Designing a minibinder against a SlyX homolog

The target is the protein SlyX homolog from Hyphomicrobiales.

Target sequence: MVDSPQLTARVLALEMRLTHQDRAIEDLNEIVTRQWREMERLKRLVDRLEAEIAEAEAGRRDLPGKEPPPPHY

Starting binder: MDRVDRIAERAREIREEKEEISRRINADLDAAAAEAGEEGPSGEELLEIAEENAETSEAIGEGIEEIRERLEALEERLEELEEEAEEA

Computed backbone of the complex, before any changes:
Amino acid sequence: MVDSPQLTARVLALEMRLTHQDRAIEDLNEIVTRQWREMERLKRLVDRLEAEIAEAEAGRRDLPGKEPPPPHY
Amino acid sequence: MDRVDRIAERAREIREEKEEISRRINADLDAAAAEAGEEGPSGEELLEIAEENAETSEAIGEGIEEIRERLEALEERLEELEEEAEEA
């Protein structure tokens, strides 16, 4: 499990140890940037899953004359 | 394969992917720590980049926890859909 305060503390500790190593700090920046992009992609996958589940739930509630499915744009 | 089964398969795949990303985050930082020297910080170097890394790392941790919470809630909703599919 990735815990936000622990992840932040680990990165800060590494940066404290690497501060006089300019290249190493820039390499860590590339790693952290890649990780952020991977996390954002995962959020998009979850967004799509939520939409699919919502559509399935709406289809189950689609009783005659009661409620149309929500718009999906 | 029906709609509920496809949704359940995607949920499982996304959970597995979240776990893999979490493991990779930890492994990358462990490897960096293993290569880091023992000297302390210099206040005269790359502080702006270091601060940006810390901010991004905080955002990553918060995002991963948000994803965990959302997947938990979705699994509950999926269980309800699976029960309803069995009744149909």
């Amino acid at each position: 499990m990735v815990d936000s305060p622990q992840l932040t503390a680990r990165v800060l500790a590494l940066e404290m140890r690497l501060t006089h190593q300019d290249r190493a700090i820039e390499d860590l920046n590339e790693i952290v940037t890649r990780q952020w992009r991977e996390m954002e992609r995962l959020k998009r996958l979850v967004d799509r899953l939520e939409a699919e589940i919502a559509e399935a739930e709406a289809g189950r509630r689609d009783l005659p004359g009661k409620e149309p499915p929500p718009p999906h744009y | 394969m029906d709609r509920v089964d496809r949704i359940a398969e995607r949920a499982r795949e996304i959970r597995e992917e979240k776990e893999e990303i979490s493991r990779r985050i930890n492994a990358d930082l462990d490897a960096a720590a293993a290569e880091a020297g023992e000297e302390g910080p210099s206040g005269e170097e790359l502080l702006e980049i270091a601060e940006e890394n810390a901010e991004t790392s905080e955002a990553i941790g918060e995002g991963i926890e948000e994803i965990r919470e959302r997947l938990e809630a979705l699994e509950e909703r999926l269980e309800e859909l699976e029960e309803e599919a069995e009744e149909a």

All structures here, and all verdicts on whether binding rises, falls or holds, are computed rather than measured.

Does R3K/P41M/R68W compromise the starting binder's recognition of the target?

Prediction: Yes, recognition is compromised. In the binder's first helix, R3 forms a salt bridge with target E55, while loop residue P41 rests on target M16 and R68 has no regular partner. The variant cannot be placed reliably, so the cause stays open, and the start remains the running best.

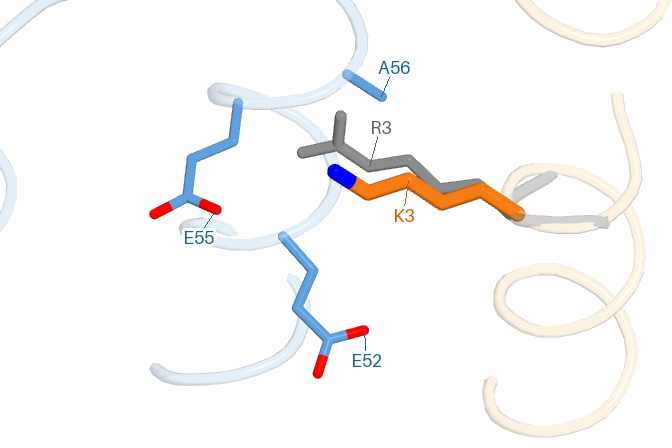
R3K, overlaid on the earlier pose, near target E52, E55 and A56, with the old side chain gray, the new one orange and target residues blue. These views use one predicted model apiece and draw its polar contacts as dashes; some don't hold up in repeat predictions, and the text doesn't count them.

How does E45H/N53L/I60Y bind compared with the running best?

Prediction: It binds more weakly. In the binder's third helix, N53 hydrogen-bonds to target E15 and N29, and I60 lies against target V32, Q35 and W36; E45 has no stable contact. Tyrosine may be too bulky here, but no dependable complex emerges to show it.

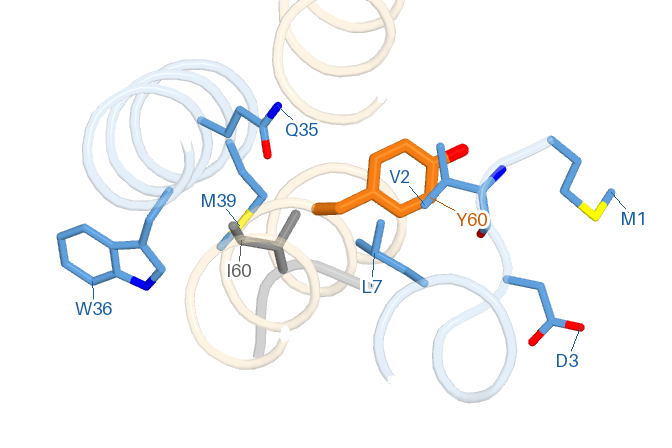
I60Y, overlaid on the earlier pose, near target Q35, W36 and M39.

Is I25H/N53M/S57P harmful or helpful?

Prediction: Neither, apparently. The binder shifts: H25 hydrogen-bonds to target Q35, M53 trades hydrogen bonds for packing against target L28 and N29, and position 57 moves from target V11 to V32. Gains and losses may cancel, and the mutations are not kept.

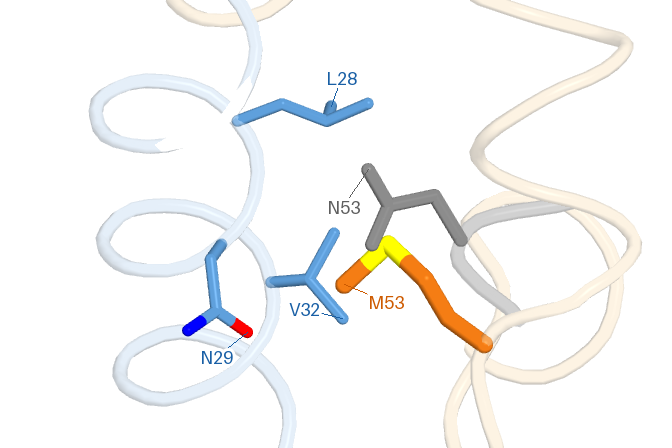
N53M, with the old binder overlaid on the new pose, near target L28, N29 and V32.

Does K18V/N26F/G40I compromise recognition?

Prediction: Yes, it does. Originally, binder K18 leans on target L42, N26 hydrogen-bonds to target R10, and G40 grazes target M16 and H20. Phenylalanine cannot make that bond, and isoleucine restricts a loop, but the variant's placement is too uncertain to test either explanation.

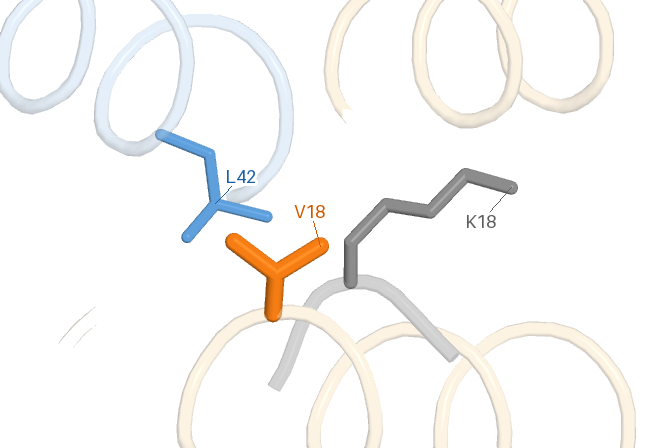
K18V beside target L42.

How does R3E/E39Q/R77W compare with the running best?

Prediction: It binds more weakly, with no trustworthy arrangement. Binder R3 and R77 pair with target E55 and E57, and E39 touches target H20. Removing both positive charges, and reversing one, plausibly suits this acidic stretch poorly.

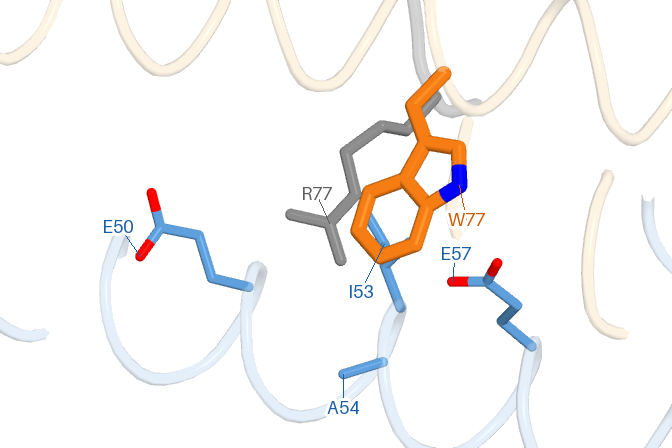
R77W near target E50, I53, A54 and E57.

Is I21R/E84I harmful or helpful?

Prediction: Harmful, apparently. Binder I21 sits against target E38 and L42, and E84 forms a salt bridge with target R60. Charging a packing position and uncharging a paired one could each hurt, though no reliable complex is available to check.

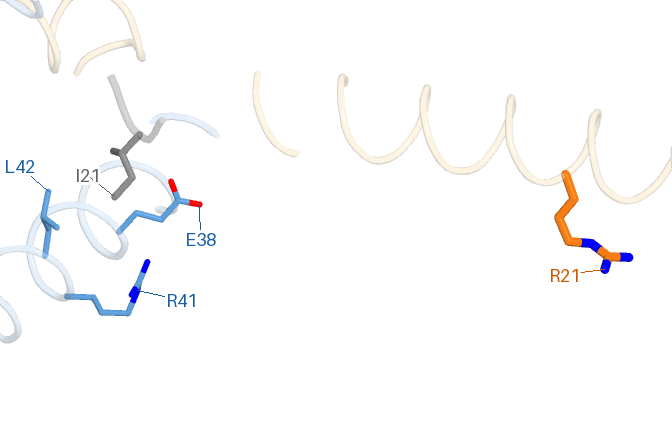
I21R, overlaid on the earlier pose, near target E38, R41 and L42.

Does R24K/E62G/L74M compromise recognition?

Prediction: Yes, recognition suffers. Binder R24 pairs with target E38, and L74 nestles against target L49, E50 and I53. E62 has no consistent partner, but glycine could loosen its helix. The variant's position is unresolved, as is the cause.

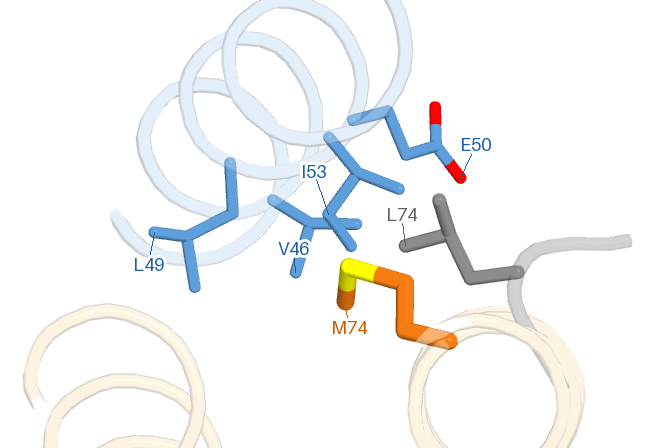
L74M near target V46, L49, E50 and I53.

How does K18A/I67L bind compared with the running best?

Prediction: It binds more tightly and becomes the running best. Like their predecessors, A18 touches target L42, and L67 touches target L42 and K43. The binder shifts, however, gaining hydrogen bonds from D28 to target Q35 and from S42 to target R17. Reshaping both side chains may let the helices seat better.

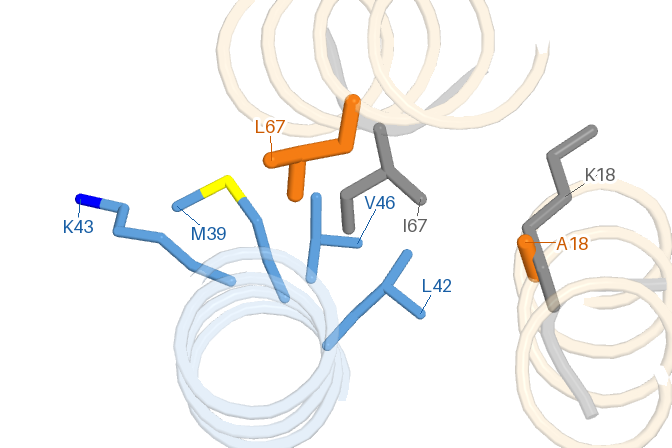
I67L and K18A near target M39, L42, K43 and V46.

Is D28G/E39N/N53P harmful or helpful?

Prediction: Helpful, apparently, and all three are carried forward. G28 gives up a salt bridge to target R34 and a hydrogen bond to target Q35. N39 just brushes target R17, and P53 rests on target N29 without asparagine's hydrogen bonds. These local losses do not explain the gain, but new packing elsewhere might: binder I7 reaches target L49, and I14 reaches target L42 and V46.

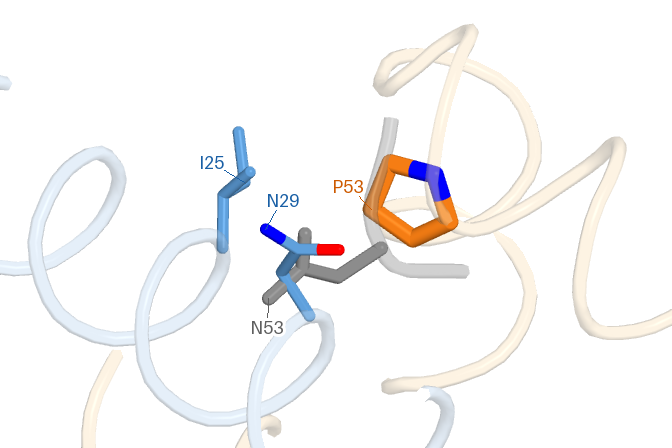
N53P, with the old binder overlaid on the new pose, near target I25 and N29.

Does I25A/I60N compromise recognition?

Prediction: Yes, recognition is compromised. Shortening binder I25 leaves only a glancing contact with target Q35. N60 hydrogen-bonds to target Q35 and the backbone of V32, but loses isoleucine's packing on V32. Either mutation could be responsible.

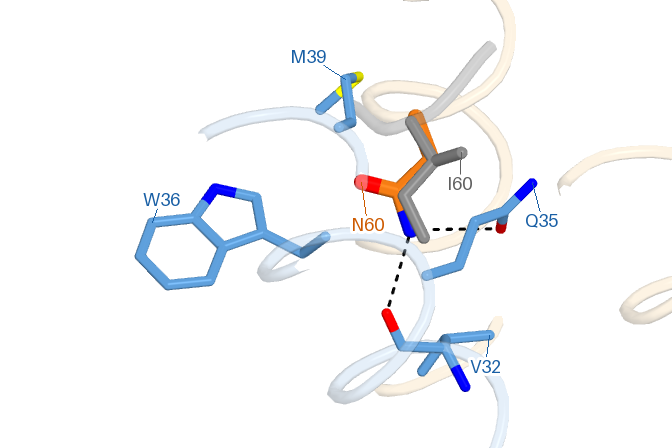
I60N near target V32, Q35, W36 and M39.

How does I25A/L29V/S57H compare with the running best?

Prediction: It binds more tightly and takes over as the running best. A25 and V29 keep their predecessors' contacts with target Q35 and L28, while H57 lies against target V32, which serine hardly reached. Binder L46 also gains target A24 and L28. Fuller coverage of this nonpolar surface may help, and the tolerance of I25A here casts suspicion on I60N.

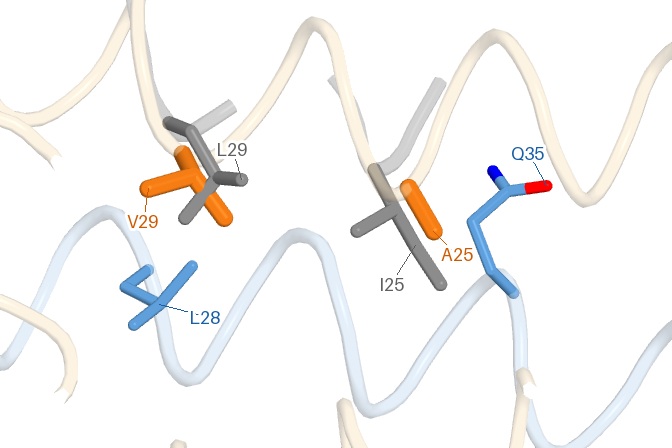
I25A and L29V near target L28 and Q35.

Is I14L/S22Q/I60N harmful or helpful?

Prediction: Harmful, apparently. Binder I14 spans target L42, L45, V46 and L49, whereas leucine holds only L42 and L45. Q22, previously an unengaged serine, hydrogen-bonds to target Q35, as does N60, which again loses packing on target V32. The added bonds seem not to repay the lost hydrophobic contact.

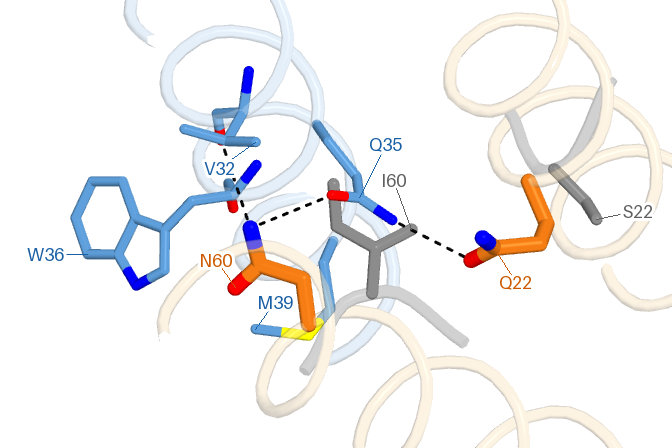
I60N and S22Q near target V32, Q35, W36 and M39.

Does R70P/L71V/L81I compromise recognition?

Prediction: Yes, it does. P70 loses the salt bridges to target D47 and E50 and may kink the binder's third helix. The shorter V71 scarcely reaches target V46, and I81 keeps target E57 but lets go of A56 and R60. All three could contribute.

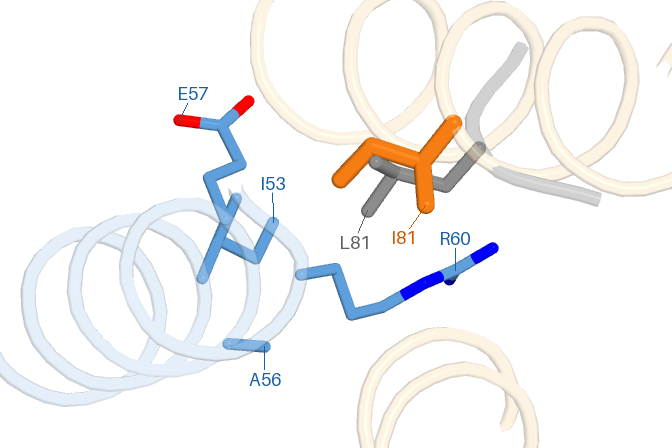
L81I near target I53, A56, E57 and R60.

How does D2S/P41I bind compared with the running best?

Prediction: It binds about as well, and is not adopted. Binder position 2 has no lasting contact either way. I41 loses proline's packing on target Q21 and A24, suggesting that this loop contact contributes little.

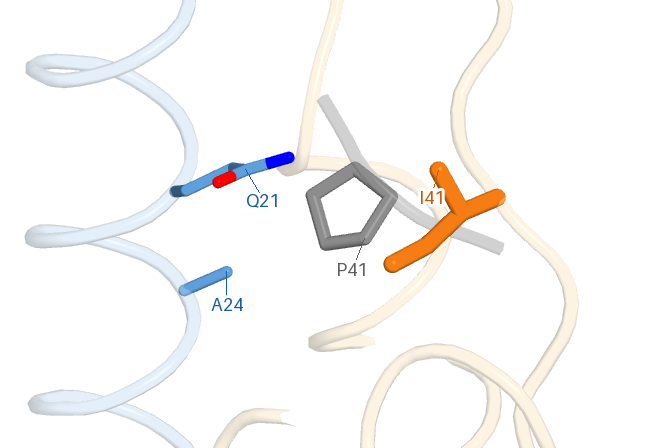
P41I near target Q21 and A24.

Is A32V/I60N harmful or helpful?

Prediction: Harmful, apparently. Binder position 32 moves from target D27 and L28 to target A24. N60 again exchanges packing on target V32 for hydrogen bonds, and binder I21 loses target M39. I60N is the recurring suspect, though the larger valine may share the blame.

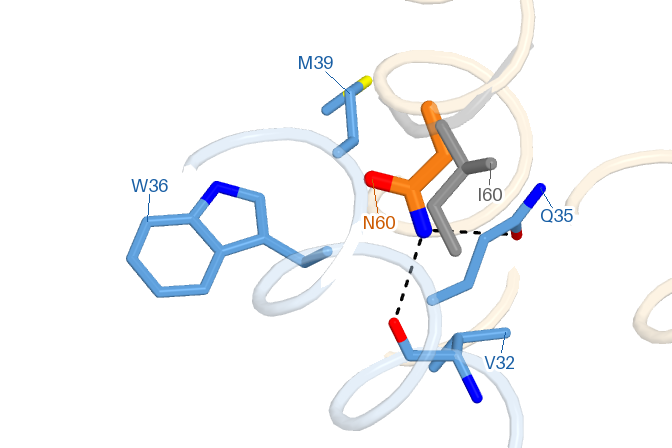
I60N beside target V32, Q35, W36 and M39.

Does I14T/A18F/L47P compromise recognition?

Prediction: Yes, recognition suffers. The smaller, polar T14 only skims the target's L42, L45, V46 and L49. F18 meets target L42 more fully than alanine does, while P47, in the binder's second helix, loses a faint contact with target L28. Weakened packing at 14 or a proline-distorted helix could explain the decline.

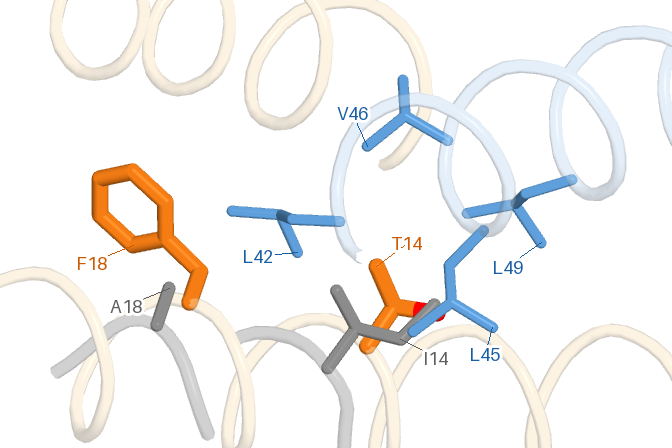
I14T and A18F near target L42, L45, V46 and L49.

How does E13R/I60N compare with the running best?

Prediction: It binds more weakly. Binder position 13 has no persistent contact before or after. N60 hydrogen-bonds to the backbone of target V32, but of isoleucine's packing partners it retains only target W36. This is the clearest evidence against I60N, although an indirect effect of the charge reversal remains possible.

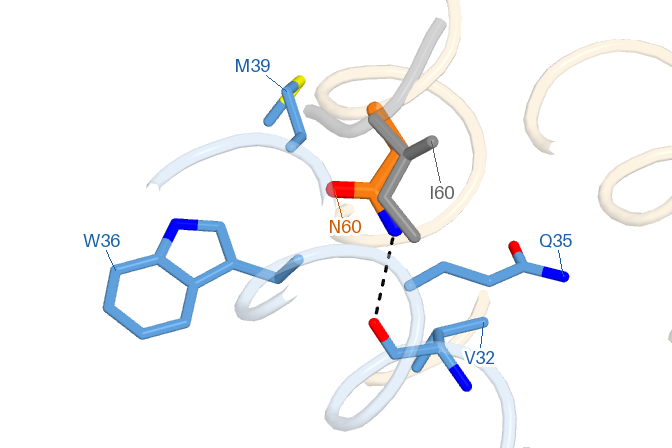
I60N among target V32, Q35, W36 and M39.

The best design overall carries K18A/I25A/D28G/L29V/E39N/N53P/S57H/I67L. It is predicted to bind far better than the start, with a confidently modelled interface.

Final binder: MDRVDRIAERAREIREEAEEISRRANAGVDAAAAEAGENGPSGEELLEIAEEPAETHEAIGEGIEELRERLEALEERLEELEEEAEEA

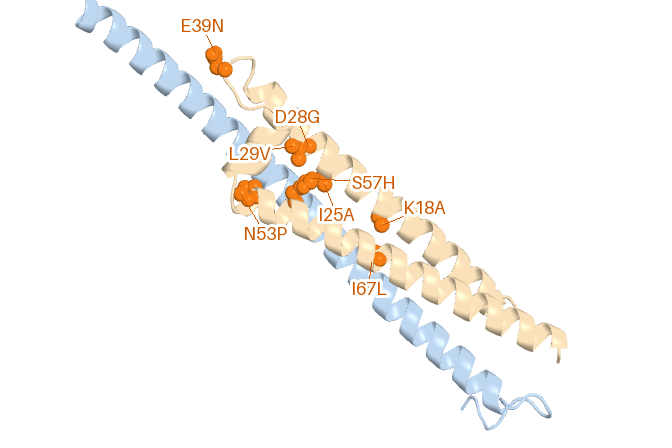
The final complex, with the target pale blue, the binder pale orange and side chains that differ from the start as orange spheres.

What does this target want from a binder? The predictions favor nonpolar packing along its helix. Binder I7, I14, I21, L67, L71 and L74 cover the target's stretch from M39 to I53, while I60 meets target V32, Q35 and W36. Isoleucine is favored at both 14 and 60, where every design with a replacement fares worse. Around target L28 to Q35, the favored set is compact A25, G28, V29 and P53 with the larger H57, although these arrive in groups and none earns individual credit.

Complementary charges flank the packing: binder R3, R10, R70 and R77 face acidic target residues, while binder E17 and E66 pair with target R41 and K43. The predictions argue for preserving these and against trading hydrophobic contact for extra hydrogen bonds, especially through I60N. Proline needs judging by position: the best design has it at 53, but designs placing it at 47 or 70 are expected to bind more weakly.